Scientist: The target is small ribosomal subunit protein bS6 from Campylobacter jejuni subsp. jejuni serotype O:2.

Target sequence: MKHYEVLFILKPTLTEEEVNTKLEFVKEVLTKNSAEIETVVPMGTRKLAYKIKKYERGTYFVIYFKAPTNLIAELERVLRITEEVIRFLIVKYENKKEIAAWEKLSHGIKQSKKEIKPLDAPEIQ

Starting antibody Fv, numbered sequentially along each chain: VH: QVQLVQSGAEVKKPGASVKVSCKAFGYNIRYTTIHWVRQAPGQGLEWVGWIDVIFGDTKYAQKFQGRVTMTRDTSISTAYMELSRLRSDDTAVYYCARTGLSPDSNAMDVWGQGTMVTVSS VL: DIQMTQSPSSVSASVGDRVTIACRASQDISNDLNWYQQRPGKAPQLLIYAADNLESGVPSRFSGSGSGTDFTLTINSLQPEDFATYYCQQEYDERYTFGGGTKLEIK

Predicted complex (target, then binder):
Amino acid sequence: MKHYEVLFILKPTLTEEEVNTKLEFVKEVLTKNSAEIETVVPMGTRKLAYKIKKYERGTYFVIYFKAPTNLIAELERVLRITEEVIRFLIVKYENKKEIAAWEKLSHGIKQSKKEIKPLDAPEIQ
Amino acid sequence: QVQLVQSGAEVKKPGASVKVSCKAFGYNIRYTTIHWVRQAPGQGLEWVGWIDVIFGDTKYAQKFQGRVTMTRDTSISTAYMELSRLRSDDTAVYYCARTGLSPDSNAMDVWGQGTMVTVSS
Amino acid sequence: DIQMTQSPSSVSASVGDRVTIACRASQDISNDLNWYQQRPGKAPQLLIYAADNLESGVPSRFSGSGSGTDFTLTINSLQPEDFATYYCQQEYDERYTFGGGTKLEIK
Repeated sequence: MKHYEVLFILKPTLTEEEVNTKLEFVKEVLTKNSAEIETVVPMGTRKLAYKIKKYERGTYFVIYFKAPTNLIAELERVLRITEEVIRFLIVKYENKKEIAAWEKLSHGIKQSKKEIKPLDAPEIQ
Repeated sequence: QVQLVQSGAEVKKPGASVKVSCKAFGYNIRYTTIHWVRQAPGQGLEWVGWIDVIFGDTKYAQKFQGRVTMTRDTSISTAYMELSRLRSDDTAVYYCARTGLSPDSNAMDVWGQGTMVTVSS
Repeated sequence: DIQMTQSPSSVSASVGDRVTIACRASQDISNDLNWYQQRPGKAPQLLIYAADNLESGVPSRFSGSGSGTDFTLTINSLQPEDFATYYCQQEYDERYTFGGGTKLEIK
């Protein structure tokens, strides 16, 4: 089981119900392929730095999960063919420093104390 | 505390290149866009370009196209701007700035301290 | 590229005065306009985004207005710390542009 993050951006034209349906679809792809979802982070609908497929905005989600490596190809395939997904990126966290960063990101900043500093590896703040 | 810290001042000869760094502290640089903006002595602000940190996409102002390259190294929370074939009118303070995660704007809400680049014979 | 024209290029005023600064775009940019303040020797700071929204921590004496091509920054009851240069900037296009700046000087 390896530590992963997936960021995906949905069309801004989806209703709240359609967004929830698509989010649940992505979660199902993960769980049906032996992934363990740690955290789902809705980031809301945001203005894009540039137009993607003619959209000026997108609805962002980040999912932190653990999975066998062979799931990733299926997740990429599914996201690539899902029309409502206008862009995505999957990040793998591999070494001890990166995994510690993944743990911190997946549990949120609310548990951080002033004296605790983020790790520098793949969470790159 | 959110902060962008830039590399130190540079003195270059015409025809050389310069690479300025911009390191992020106190937030996740991955989900932001980093802009580069310059200001010649006594002059106004001039936008150079942006890089979308997570995807690596770039856009440059037309006058810099072919001379500027923006990159990043997410493992050390750092963005870079490299400007090549320097000439005297490239003498300026170079700022990096981020766009925040505001739903309605890509305004540059946090700025680095600036890096003076001097190009002289 | 979208041209941003600021006027006046400079203005002299006294503490307590009301000042307005204009910014005109060469095409309709909706409300995709931001205002920045730059004090001498300092990096710029965001004041207003999306034409009329105050950035967190910006005093209420600052206000922005306008849409389309014509935008205004207003400073009510000038304070000593407001003597600076002000820039508008459009984000309607992927290639951002700044106005030429307006220097606000003490009279």

Every structure and outcome here is predicted, and none is measured.

Heavy-chain I54P: keep or toss, binding-wise?

Colleague: Keep; predicted binding improves slightly, making this the baseline. In CDR-H2, the isoleucine rests against target L89, whereas the proline meets target L7. The pose shifts, and heavy-chain R30 settles against target E5. Proline may suit this hydrophobic patch by restraining the loop while staying nonpolar.

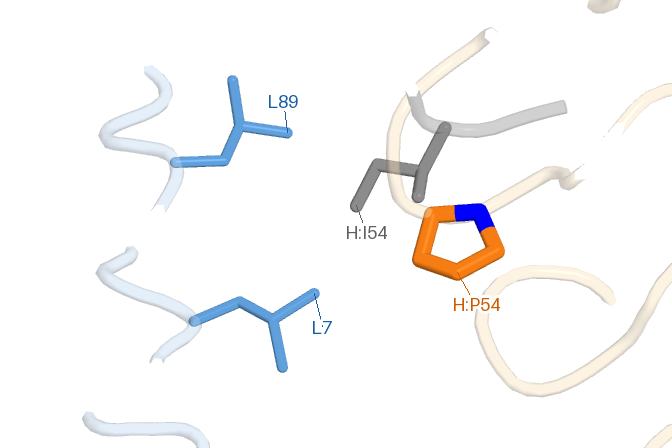
Heavy-chain I54P near target L7 and L89, with the old side chain gray, the new one orange and target residues blue. Dashes in these pictures mark polar contacts in a single prediction; a bond that most other predictions lack is treated as absent in the text.

Scientist: Could you help me understand how heavy-chain N106H affects recognition of the target?

Colleague: Predicted recognition suffers, so the baseline stays. The CDR-H3 asparagine hydrogen-bonds to the backbone of target L48. Histidine instead bonds to the backbone of target K47 and lies against that residue. The binder moves, losing the salt bridge from light-chain D32 to target K47 and the packing of heavy-chain W50 on target Y50. The bulkier ring may fit only at the expense of other contacts.

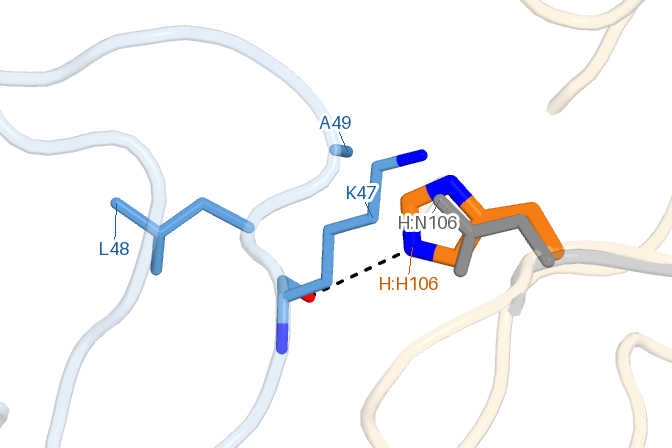
Heavy-chain N106H near target K47, L48 and A49, with the old binder laid onto the new pose.

Scientist: Can I order heavy-chain T32S and D104Y with light-chain E91D without worrying about losing binding?

Colleague: Yes, binding is expected to hold steady, though the baseline doesn't change. Heavy-chain position 32 has no lasting target contact either way, and light-chain position 91 keeps its salt bridge to target K47. Heavy-chain D104 only grazes that lysine, while the tyrosine leans on target L119. Elsewhere, gains around target K114 to I116 may offset losses such as heavy-chain P54's contact with target L7.

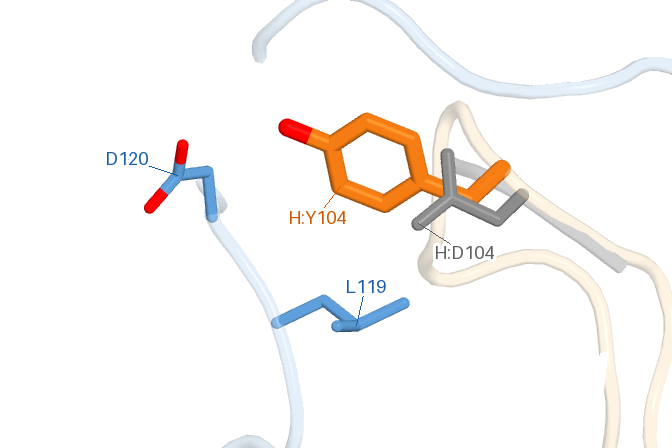
Heavy-chain D104Y with target L119 and D120.

Scientist: True or false: with heavy-chain P54I plus light-chain E91D and E94Y, the binder no longer binds as well as the baseline.

Colleague: True, it is predicted to bind less well, and none of these carries forward. The restored isoleucine sits against target L7 and Y60, and light-chain D91 preserves the bridge to target K47. Light-chain E94 packs against target Y50, but in the shifted pose its replacement only brushes target A49 and Y50. That looser fit may contribute, although this trial can't single out one replacement.

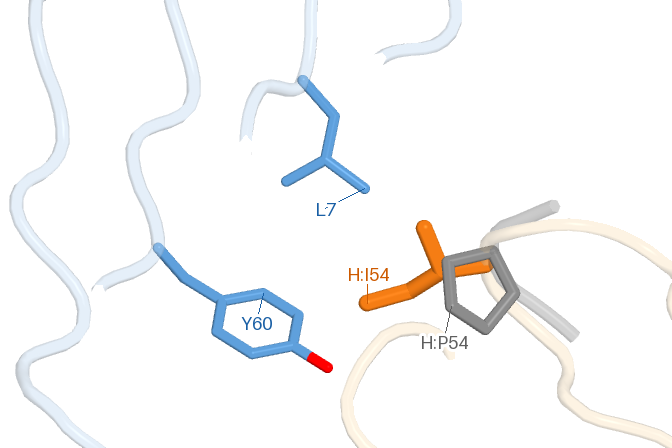
Heavy-chain P54I with target L7 and Y60.

Scientist: Tell me if combining heavy-chain N28T, G56N and D57E compromises binding.

Colleague: It doesn't; it strengthens predicted binding, and all three join the baseline. Heavy-chain position 28 skims target L105 before and after, now also brushing target Q111, and position 56 has no consistent contact. Heavy-chain E57 does what the aspartate does, hydrogen-bonding and packing with target Y50 and forming a salt bridge with target R87. Its extra reach might make that easier in the shifted pose, but the contacts don't reveal which replacement helps.

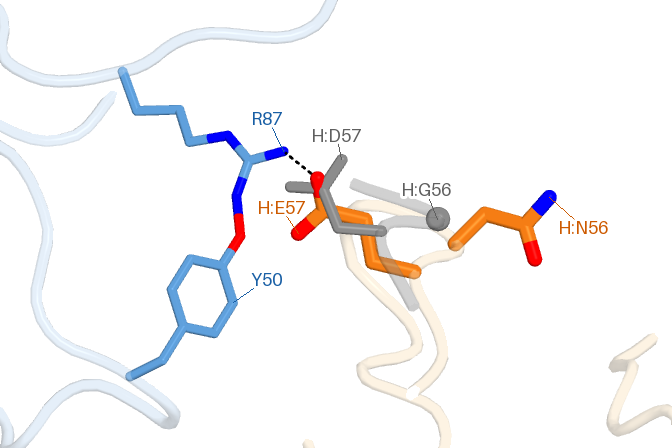
Heavy-chain D57E and G56N with target Y50 and R87.

Scientist: Heavy-chain T28Y: keep or toss?

Colleague: Toss; modelled binding worsens. Where the CDR-H1 threonine lightly touches target L105 and Q111, tyrosine presses against target K104 and L105. The binder shifts, however, and heavy-chain N106 stops packing against target K47. Accommodating a large ring here may cost more than its contacts return.

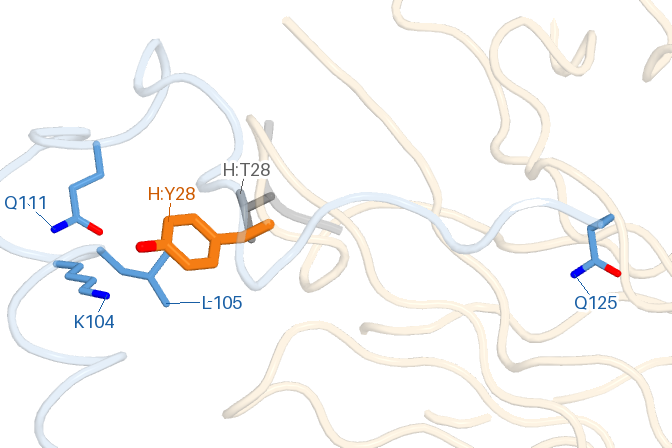
Heavy-chain T28Y with target K104, L105, Q111 and Q125.

Scientist: I wonder what heavy-chain S105Y does to recognition.

Colleague: Recognition is predicted to suffer, so serine stays. It just reaches target K47 from CDR-H3, while tyrosine finds no stable partner. In the altered pose, heavy-chain W50 loses its packing with target Y50, and heavy-chain D104 loses its salt bridge to target R57. The added bulk seems to disturb the interface without making a useful contact of its own.

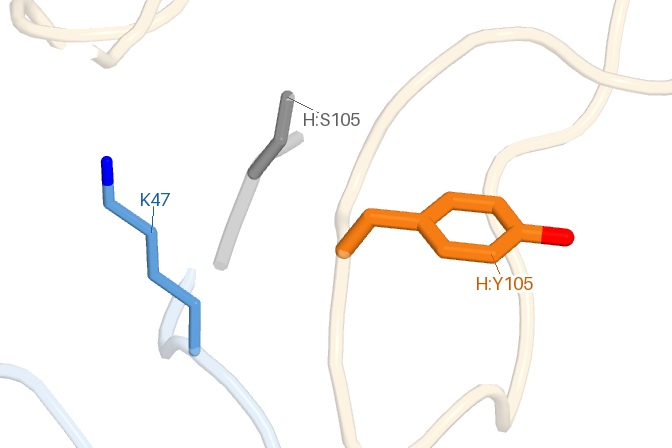
Heavy-chain S105Y with target K47.

Scientist: Can I order heavy-chain F55I without risking binding?

Colleague: No, predicted binding drops, and the baseline keeps phenylalanine. This CDR-H2 ring spreads across L7, I9, R87, F88 and L89 on the target's strands. Isoleucine retains only target R87, and the pose changes. Being hydrophobic is apparently not enough, since a smaller, branched side chain covers less of this surface than a flat ring.

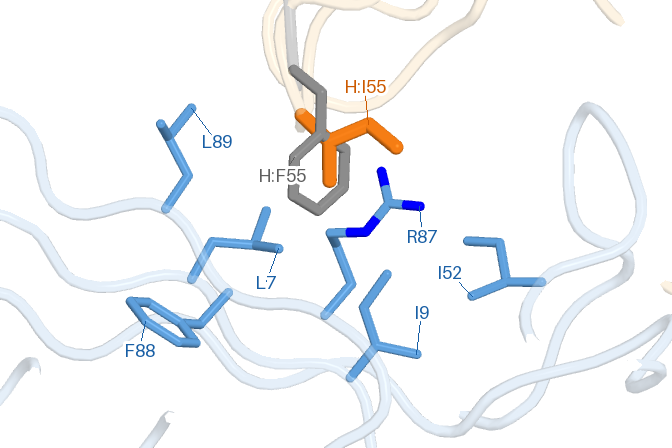
Heavy-chain F55I with target L7, I9, I52, R87, F88 and L89.

Scientist: True or false: heavy-chain E57W leaves the binder weaker than the baseline.

Colleague: True, computed binding is weaker, so glutamate remains. Tryptophan lies against target Y50 and R87, but gives up the hydrogen bond to the former and the salt bridge to the latter. Heavy-chain R30 and Y31 gain hydrogen bonds as the pose shifts, yet the design still falls behind. That suggests the acid's polar interactions matter more here than extra surface.

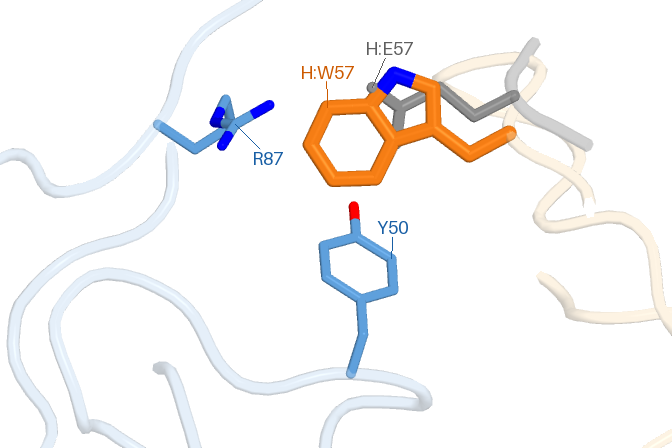
Heavy-chain E57W with target Y50 and R87.

Scientist: Tell me if heavy-chain F55Y compromises binding.

Colleague: Yes, predicted binding is severely compromised, and the baseline stands. Tyrosine covers the same target residues as phenylalanine, L7, I9, R87, F88 and L89, so those contacts don't explain the drop. One possibility is that its hydroxyl is buried in a largely nonpolar patch without a hydrogen-bond partner. The binder also moves, and heavy-chain N106 loses its packing against target K47.

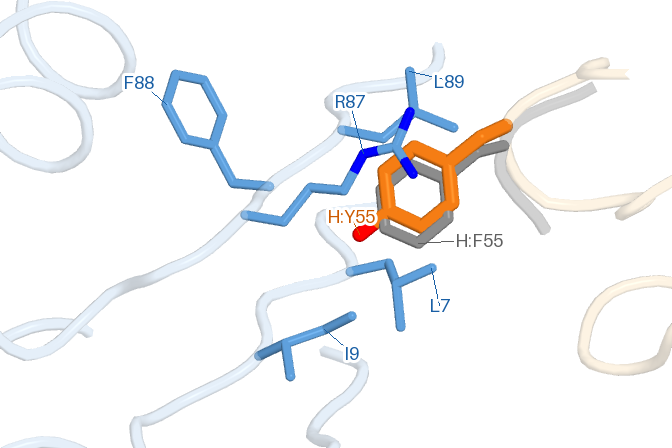
Heavy-chain F55Y with target L7, I9, R87, F88 and L89.

Scientist: Keep or toss heavy-chain M108L, as far as binding goes?

Colleague: Either. Predicted binding is essentially unaffected, and the baseline retains methionine. Neither side chain at this CDR-H3 position holds a contact with the target, which may be why one nonpolar residue can stand in for another. The pose adjusts, with heavy-chain R30 gaining a hydrogen bond to target Y93 and heavy-chain N106 easing off target K47.

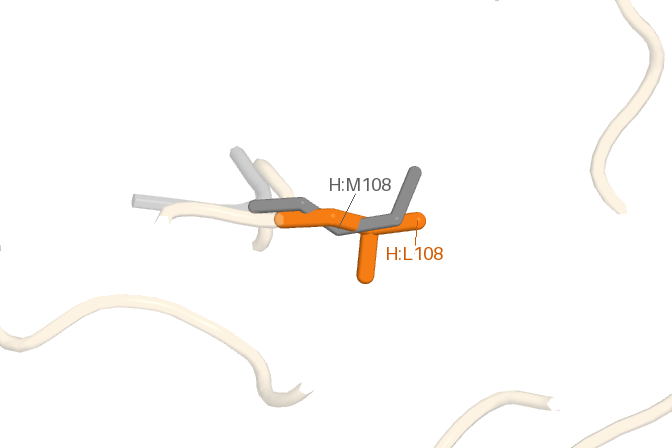
Heavy-chain M108L, with no target residue close enough to be drawn.

Scientist: Help me understand the effect of heavy-chain D104Y alone on recognition.

Colleague: Predicted recognition improves, and this becomes the baseline. The aspartate's salt bridge to target R57 disappears and tyrosine merely grazes target K47, so the local contacts don't account for the gain. It may be indirect, since the new pose lets heavy-chain Y31 hydrogen-bond and pack with target E5. The earlier trial containing this replacement comes out level, but has other replacements and a different baseline, so the benefit may depend on context.

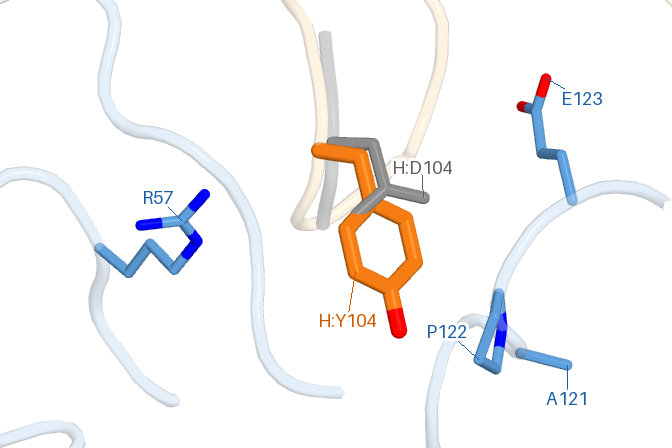
Heavy-chain D104Y with target R57, A121, P122 and E123.

Scientist: Can I order heavy-chain L101R, Y104K and S105K together without losing binding?

Colleague: No, binding is expected to fall sharply, so none is kept. Heavy-chain L101 lightly touches target R46. Arginine packs against target K47 and bonds to its backbone, but brings a positive charge close to target R46. Both lysines, like the residues they replace, make only glancing contact, and heavy-chain Y31 loses its hold on target E5. Repulsion from target R46, K47 and R57 is plausible, though no single replacement can be blamed.

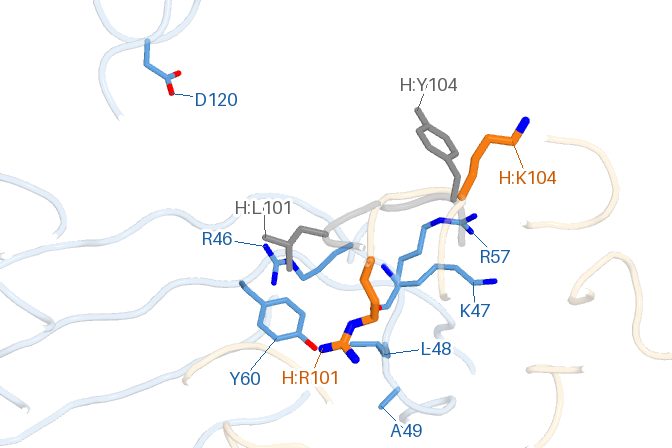
Heavy-chain L101R and Y104K with nearby target residues including R46, K47 and R57.

Scientist: True or false: with heavy-chain T32S alone, binding falls below the baseline.

Colleague: False; it is predicted to bind about as well, and the baseline is unchanged. The CDR-H1 threonine has no persistent target contact, and serine only skims target R46. The shifted pose brings heavy-chain T28 and Y31 against target I109 without a clear benefit. Either small hydroxyl-bearing side chain seems acceptable.

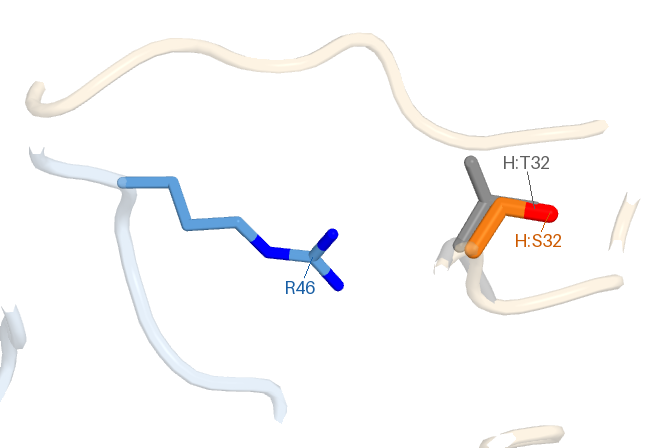
Heavy-chain T32S with target R46.

Scientist: Which design comes out best overall?

Colleague: The one carrying heavy-chain N28T, I54P, G56N, D57E and D104Y, with the light chain unchanged. Its predicted binding is far better than the starting design's, with moderate confidence in the modelled interface.

Its sequence is: VH: QVQLVQSGAEVKKPGASVKVSCKAFGYTIRYTTIHWVRQAPGQGLEWVGWIDVPFNETKYAQKFQGRVTMTRDTSISTAYMELSRLRSDDTAVYYCARTGLSPYSNAMDVWGQGTMVTVSS VL: DIQMTQSPSSVSASVGDRVTIACRASQDISNDLNWYQQRPGKAPQLLIYAADNLESGVPSRFSGSGSGTDFTLTINSLQPEDFATYYCQQEYDERYTFGGGTKLEIK

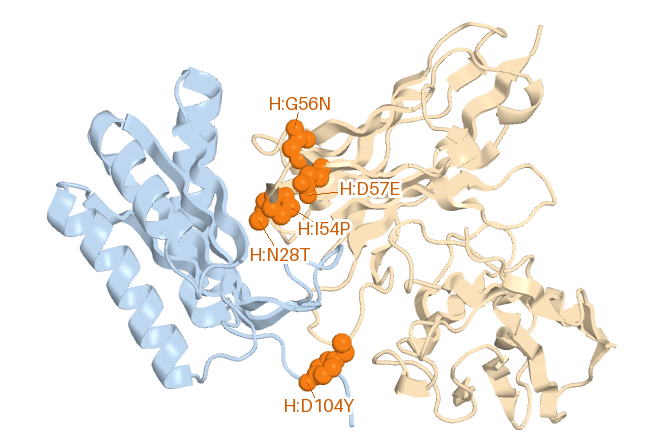
The whole final complex, with the target pale blue, the binder pale orange and side chains that differ from the start as orange spheres.

Scientist: So what does this target want from a binder?

Colleague: The predictions favor phenylalanine at heavy-chain 55, lying across target L7, I9, R87 and L89, and an acid at heavy-chain 57 to engage target Y50 and R87. Heavy-chain W50 and light-chain E94 also pack against target Y50. On the heavy chain, they prefer asparagine to histidine at 106, tyrosine to aspartate at 104 in the final setting, and, slightly, proline to isoleucine at 54.

The modelled interface also uses heavy-chain R30 and Y31 at target E5, and the acids of light-chain D32 and E91 at target K47, though no trial isolates their contributions.

The predictions argue against shrinking heavy-chain F55 or giving it a hydroxyl, trading heavy-chain E57 for tryptophan, placing tyrosine at heavy-chain 28 or 105, and loading CDR-H3 with positive charge opposite target R46, K47 and R57.